Changing a minibinder against ComFB

The target is competence protein ComFB from Negativicutes.

Target sequence: MKIKNSMEDFVFSKINAILAEYGDVCKCEKCRTDIALLALNHLPPHYVCSDKGDTLTRLNLYQPENEVDMIREIAKAVEIVSVNPHHS

Starting binder sequence: MSSSSSSSRTDDVIEIYISITKNEKRMKKNTKKTKKLLKEFKKRGGKGRYRRIKRLIQQSKRKSREILRRARKLLENSGGESYDELIKLLKKL

Structure prediction before any mutation:
């Protein structure tokens, strides 16, 4: 049995599109990871254990309020990480 | 009673189809709520942040509508045979 948080894949799938709106910020793997971690820590988790459960959870999370909150938290995380990036 | 060869994948496809339909209805019904939340962002975060977030939301809704359209077409063309492709496609939401 493998448990995962559906928000992880959801956040990862949206980060690239959101970073593209910030033309002057670092987009390296370390910064993407820092952004994802910060955003996930401000979003409720949704644990699933199957591809079907993950898919149904994603379909349910696609409500305007949830989508807006998720995009807001990722955008906030981009702005925070871009001020003090942790990469060599 | 039932010969029950148990097409559990077929049942899964039907459940996903019902969920797609519910999601499509939610997207249509919730446009007013999106506007209300965006106005709150404009008041708190200023006009530049509002425009960026609004653009991101519009992009996400457009992509999701296309993904859902493709998923429905897969279901109508293939029934249960495209379960793995259906799951793969829907993970792009």
């Amino acid at each position: 049995m493998k448990i995962k948080n559906s928000m992880e894949d959801f956040v990862f799938s949206k980060i690239n599109a959101i970073l593209a709106e910030y033309g002057d910020v670092c987009k390296c793997e370390k910064c993407r990871t820092d952004i994802a971690l910060l955003a996930l820590n401000h979003l409720p988790p949704h644990y699933v254990c199957s591809d079907k459960g993950d898919t149904l959870t994603r379909l349910n999370l696609y409500q305007p309020e949830n989508e807006v909150d998720m995009i807001r938290e990722i955008a906030k995380a981009v702005e925070i990480v871009s001020v003090n990036p942790h990469h060599s | 009673m039932s010969s029950s060869s148990s097409s559990s994948r077929t049942d899964d496809v039907i459940e996903i189809y019902i969920s797609i339909t519910k999601n499509e209805k939610r997207m249509k019904k919730n446009t007013k709520k999106t506007k209300k939340l965006l106005k709150e962002f404009k008041k708190r975060g200023g006009k530049g942040r509002y425009r960026r977030i609004k653009r991101l939301i519009q992009q996400s809704k457009r992509k999701s509508r296309e993904i859902l359209r493709r998923a429905r077409k897969l279901l109508e063309n293939s029934g249960g045979e495209s379960y793995d492709e259906l799951i793969k496609l829907l993970k792009k939401l």

All structures and binding effects here are computed rather than measured, and they may be mistaken.

The first mutant, M27Y in binder helix 1, outperforms the starting design in silico. Methionine rests against target Y62 only. Tyrosine reaches along target Y62, Q63, P64 and E67, and hydrogen-bonds to E67 and the Q63 backbone. A broad ring with a polar tip probably suits this partly polar surface. M27Y becomes the baseline.

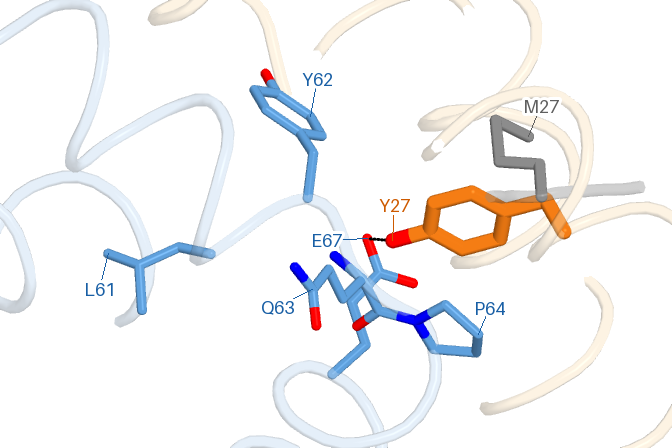
M27Y beside target Y62, Q63, P64 and E67, with the old side chain gray, the new one orange and target residues blue. Throughout, dashed lines are the polar contacts of just the one model drawn; the text goes by what most predictions agree on, which may be fewer bonds.

K33D, L68F and I87H together underperform the baseline in silico by a wide margin. In binder helix 2, K33 pairs with target D69 and lies against E65; aspartate loses both contacts, plausibly because it puts a negative charge beside two others. Binder F68 adds target L59 to its Y62 contact, and H87 gains a hydrogen bond to target D54, but the set still fails to help and is dropped.

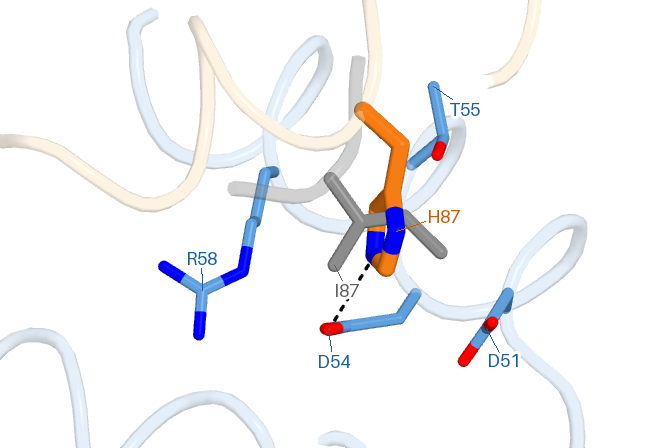
I87H with target D51, D54, T55 and R58.

The mutant with E15S, I53Q and I87L underperforms in silico. Serine in binder helix 1 gives up the glutamate's salt bridge to target K52 and its contact with L56. Binder Q53, like the isoleucine before it, only grazes the target, while L87 trades target D51 and D54 for T55. Binder Y27 also loses its backbone hydrogen bond. The cost cannot be assigned to one change.

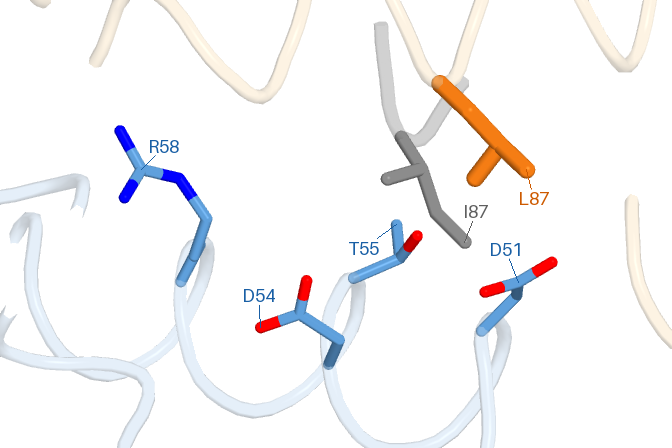
I87L with target D51, D54, T55 and R58.

Y27E with L68M runs level with the baseline in silico. Glutamate keeps only target P64 from the tyrosine's contacts, while M68 in binder helix 3 reaches target L59 as well as Y62. The added hydrophobic contact may offset the loss, though the two are not tested apart. The baseline keeps Y27 and L68.

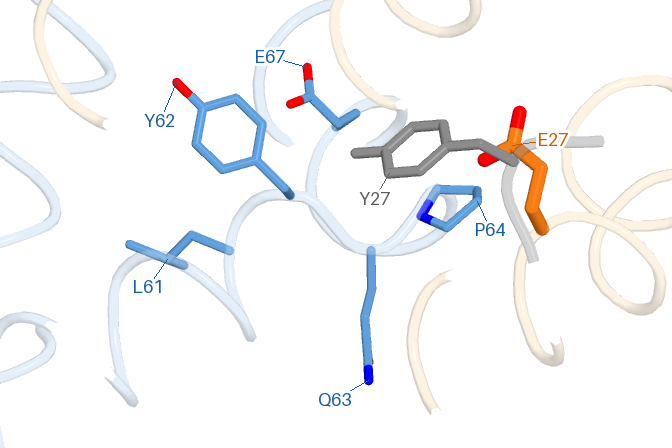
Y27E near target Y62, Q63, P64 and E67.

Combining T34S, R49G and L93P gives a mutant that underperforms in silico. Binder S34 settles against target P64, where threonine only brushed V68. Glycine removes the salt bridge from binder R49 to target E79, and proline at the binder's C-terminus gives up the leucine's contacts with target F10 and Y62. Binder Y27 loses its hydrogen bonds too, so several losses may contribute.

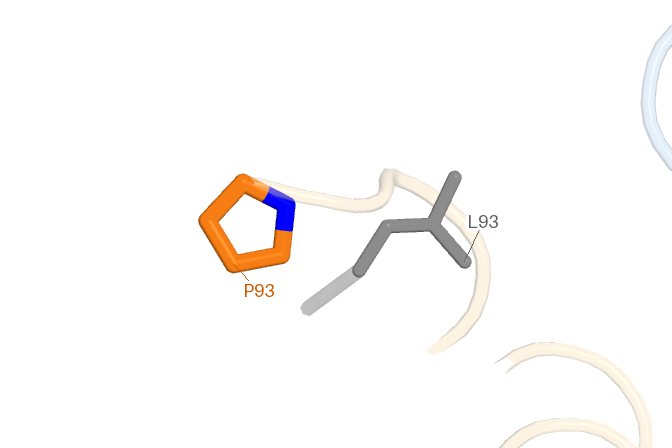
L93P, with the old binder overlaid on the new pose and no target residue near enough to draw.

R55K, in binder helix 3, makes no appreciable difference in silico. Lysine keeps the arginine's salt bridge to target E21, which suggests that either positive side chain serves here. The baseline retains R55.

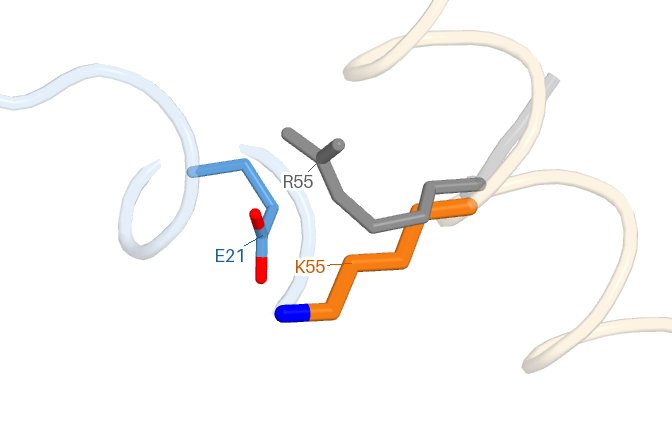
R55K with target E21.

In silico, the pair I20K and L86Y heavily underperforms the baseline. Binder I20 sits against hydrophobic target L59, a poor partner for a charged group, and lysine merely skims Q63. In helix 4, binder Y86 loses the leucine's contact with target T55. The binder shifts, and its D12 separates from target K52. Either change could drive the movement.

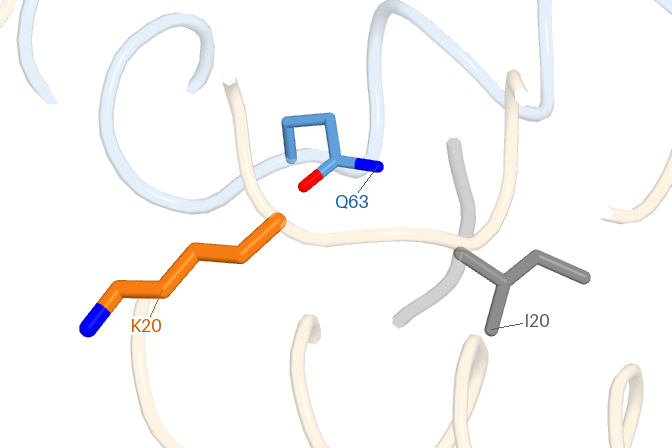
I20K near target Q63, with the old binder overlaid on the new pose.

E15F with L86E outperforms the baseline in silico. Binder F15 rests on target N60, replacing the glutamate's contacts with K52 and L56, while E86 leaves target T55 and finds no lasting partner. The binder moves again: its D12 exchanges target K52 for L56, and its I16 exchanges T55 for L56 and N60. The gain may come from this reseating of helix 1, and it shows that the salt bridges from that helix to target K52 are dispensable. Both changes enter the baseline.

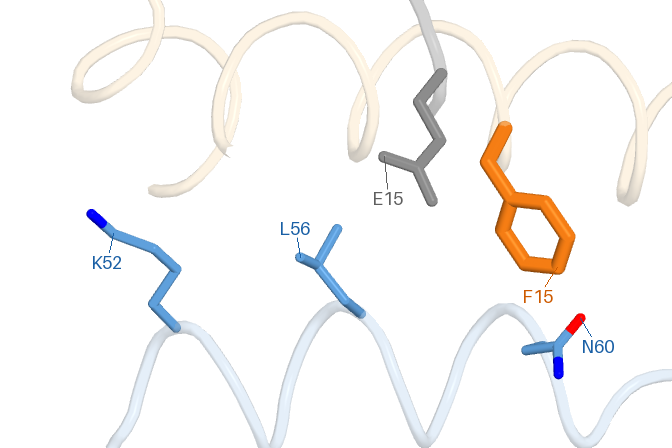
E15F with target K52, L56 and N60.

The helix 3 changes L56I and S60H underperform sharply in silico. Binder I56 keeps the leucine's contacts with target I18 and E21 and adds I71. Histidine, like serine, hydrogen-bonds to target K14 and E67. However, the pose shifts, and binder I16 and S19 lose their contacts with target N60. The bulkier histidine may push the helices out of place, although the branched isoleucine could also contribute.

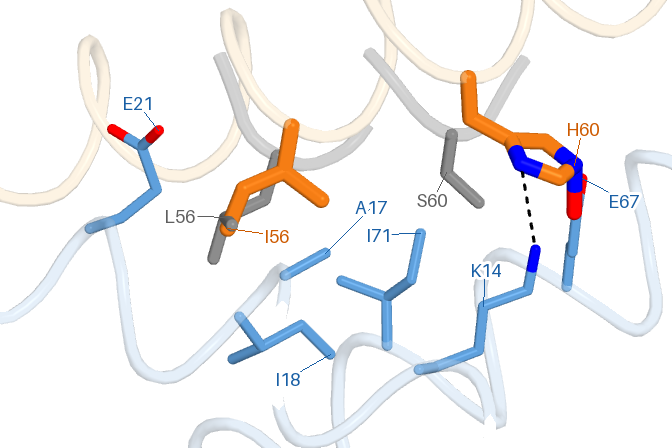
S60H and L56I with target K14, A17, I18, E21, E67 and I71.

A mutant carrying M1S, Y27L and I57L underperforms badly in silico. No reliable pose is predicted, so its new contacts cannot be read. In the baseline, binder M1 has no regular partner, Y27 holds the target's Y62 to E67 stretch, and I57 meets target I71. The latter two changes are the likelier causes.

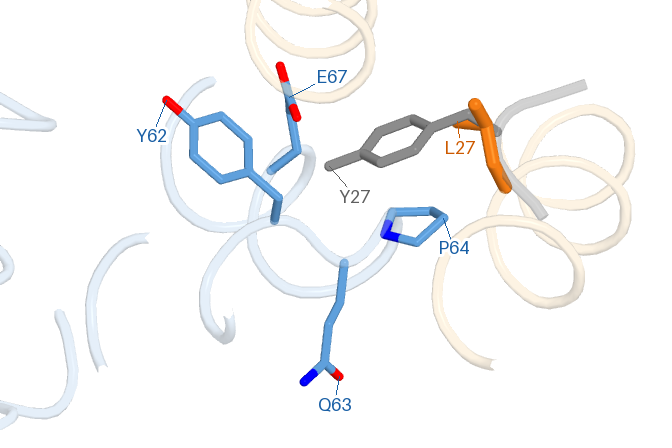
Y27L with target Y62, Q63, P64 and E67, the mutant overlaid on the baseline pose.

On its own, S19L greatly underperforms in silico. Serine in binder helix 1 hydrogen-bonds to target N60, and with leucine the model finds no dependable placement. Leucine cannot make that side-chain bond and may be too large for the gap.

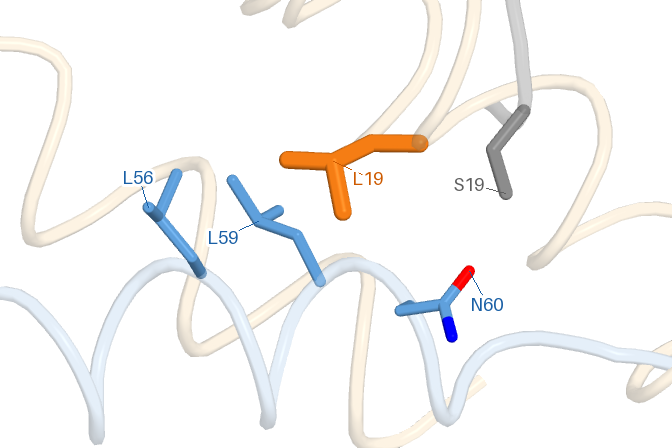
S19L with target L56, L59 and N60, the mutant overlaid on the baseline pose.

F15E, R26K and R49G, made together, also underperform by a large margin in silico, leaving the pose uncertain. In the baseline, binder F15 touches target N60, R26 lies on target P64 and pairs with E65, and R49 pairs with target E79. Lysine preserves the charge with less reach, and glycine removes the side chain entirely. Their separate effects are unknown.

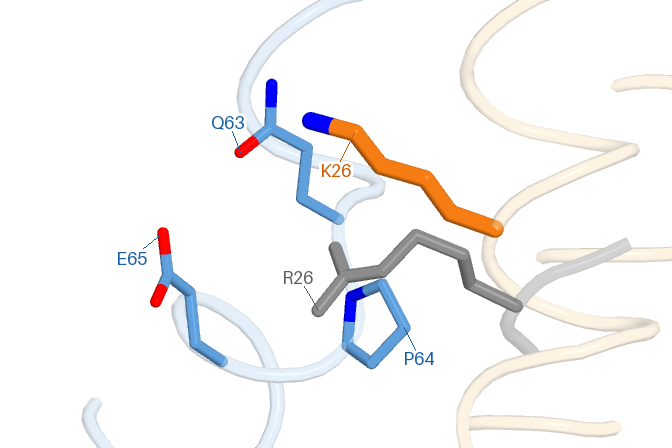
R26K near target Q63, P64 and E65.

The single change K33V strongly underperforms the baseline in silico, and no trustworthy complex emerges. Binder K33 lies along target E65 and D69 and forms a salt bridge with D69. Short, uncharged valine cannot supply that pairing, which helix 2 seems to depend on in this baseline.

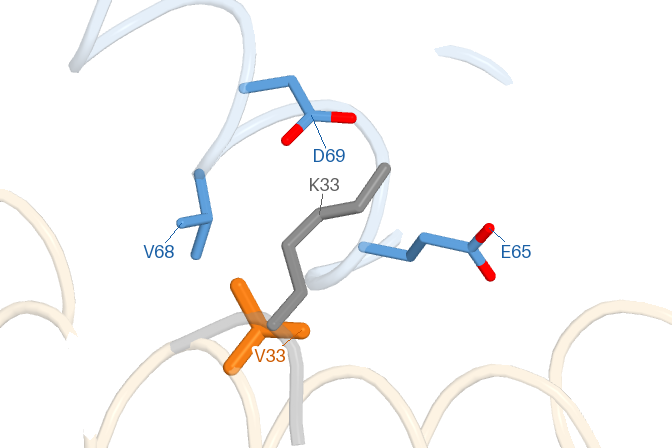
K33V with target E65, V68 and D69.

With S60N, the binder underperforms severely in silico and has no well-defined pose. Binder S60 hydrogen-bonds to target K14 and E67 while fitting against I71. Asparagine can form hydrogen bonds too, so polarity is apparently not enough. Taken with the histidine mutant, this suggests a site with room only for a small side chain.

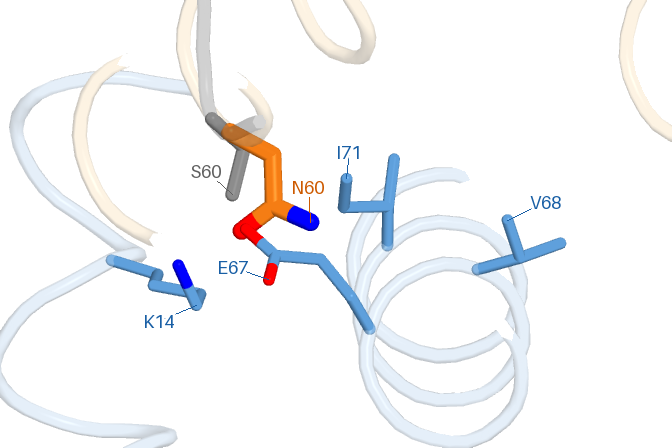
S60N with target K14, E67, V68 and I71, the mutant overlaid on the baseline pose.

Y27L, now alone, underperforms steeply in silico, again without a reliable pose. Leucine lacks both the ring that spreads over target Y62, Q63 and P64 and the hydroxyl that can bond to E67. This baseline appears to rely on them, although the earlier baseline tolerated glutamate here alongside L68M.

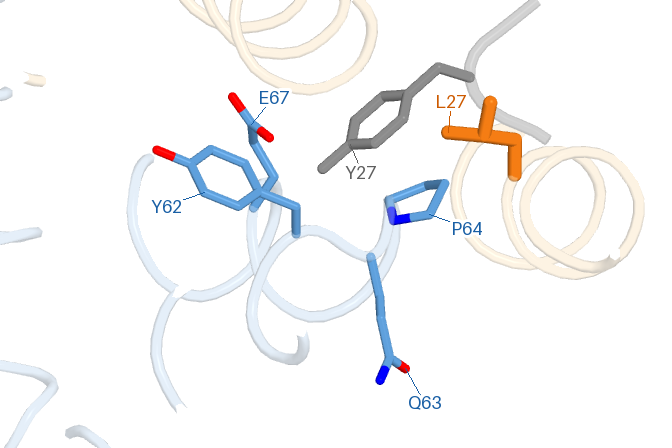
Y27L with target Y62, Q63, P64 and E67, the mutant overlaid on the baseline pose.

I57L by itself likewise underperforms by a long way in silico. Isoleucine in binder helix 3 meets target I71, and its isomer leaves the binder's placement unresolved. Side-chain shape may matter, but the contacts do not explain so large an effect. Either Y27L or I57L is thus enough to account for the result of the M1S, Y27L and I57L mutant.

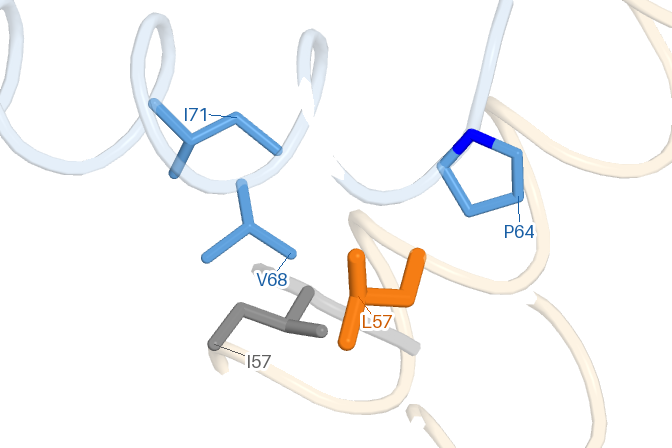
I57L with target P64, V68 and I71.

Together, D12Y, Y27F and T31V underperform drastically in silico and yield no credible pose. In the baseline, binder D12 touches target L56, and T31, in a loop, touches target P64. Phenylalanine keeps the ring of binder Y27 but lacks its hydroxyl. That omission could matter, but the other two changes prevent a firm conclusion.

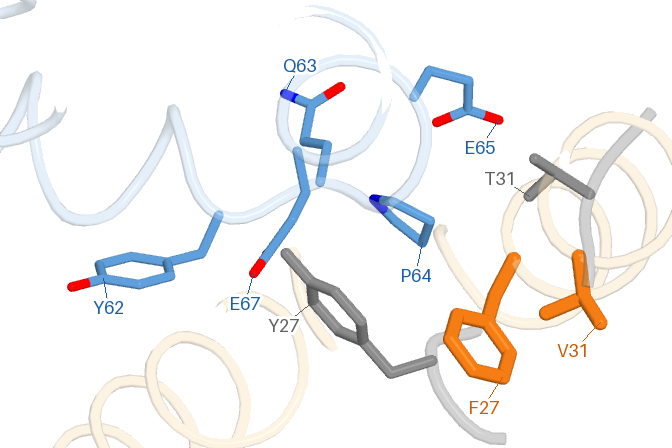
Y27F and T31V with target Y62, Q63, P64, E65 and E67, the mutant overlaid on the baseline pose.

The set D12E, I20L and R49K keeps every charge, yet underperforms heavily in silico. Binder E12 forms a salt bridge with target K52, where aspartate touched L56. Binder L20 loses the isoleucine's faint contact with target L59, and K49 preserves the bridge to target E79. The pose shifts, taking binder I16 and S19 off target N60. Helix 1 may be drawn out of a more favorable position.

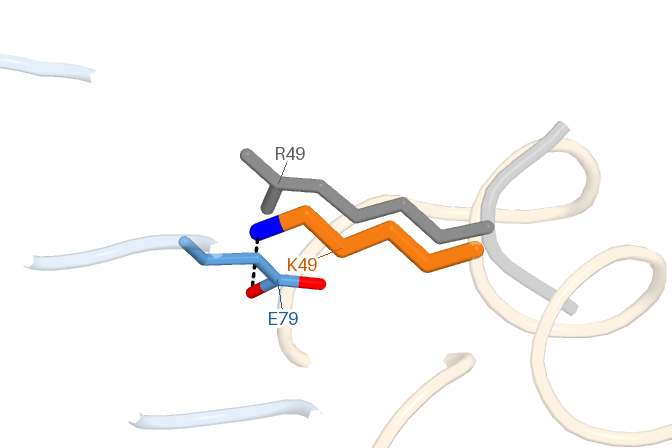
R49K with target E79.

K33V, G45D and K61F together outperform the baseline in silico. Binder V33 touches target P64 instead of E65 and D69. Further along helix 2, D45 forms a salt bridge with target R72, where glycine offered nothing, and binder F41 also gains contact with R72. In helix 3, binder F61 covers target P64, E67 and V68, whereas lysine only brushed E67. Since K33V alone is very damaging, the gain probably comes from G45D, K61F or their interplay with it. All three are kept.

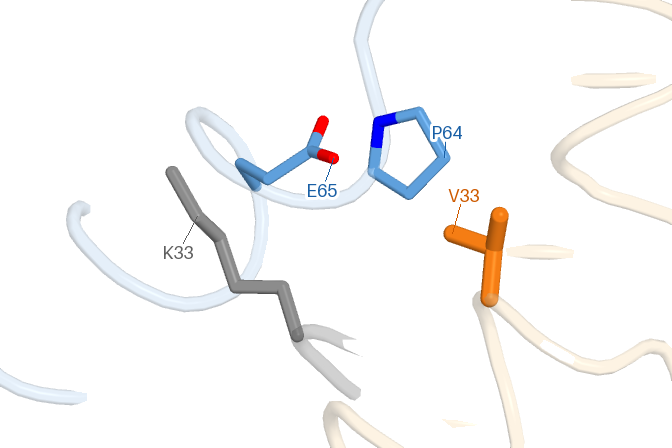
K33V with target P64 and E65, the old binder overlaid on the new pose.

The best design carries E15F, M27Y, K33V, G45D, K61F and L86E. It far outperforms the starting design in silico, and its interface is predicted with confidence.

Best binder sequence: MSSSSSSSRTDDVIFIYISITKNEKRYKKNTKVTKKLLKEFKKRDGKGRYRRIKRLIQQSFRKSREILRRARKLLENSGGESYDEEIKLLKKL

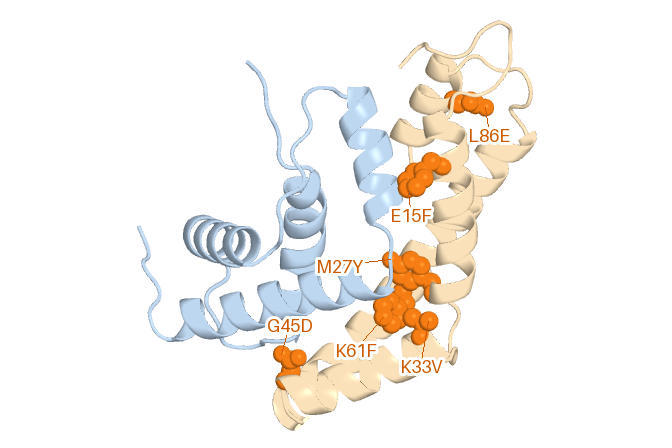
The final complex, with the target pale blue, the binder pale orange and side chains that differ from the start as orange spheres.

The predictions favor a binder that covers the target's Y62 to V68 stretch with aromatic side chains. Tyrosine at binder 27 has the clearest support, combining broad contact with hydrogen bonds, and phenylalanine at 61 belongs to a successful combination. Hydrophobic residues carry much of the remaining modelled interface: binder I16 and L90 on target L59, L37 on target V68, L56 on target A17, I18 and I71, and I57 on target I71. Small polar side chains are favored at binder 19, facing target N60, and at 60, facing target K14 and E67.

Around this core, the favored design matches charges, with binder R26 against target E65, D45 against R72, R49 against E79, D84 against K52 and K91 against D51. None of these pairs is tested alone, and an added salt bridge does not guarantee better predicted binding. The predictions argue against larger side chains at binder 19 and 60, leucine at 27 or 57, removing the lysine at 33 without compensating changes, and combinations that pull helix 1 away from target N60.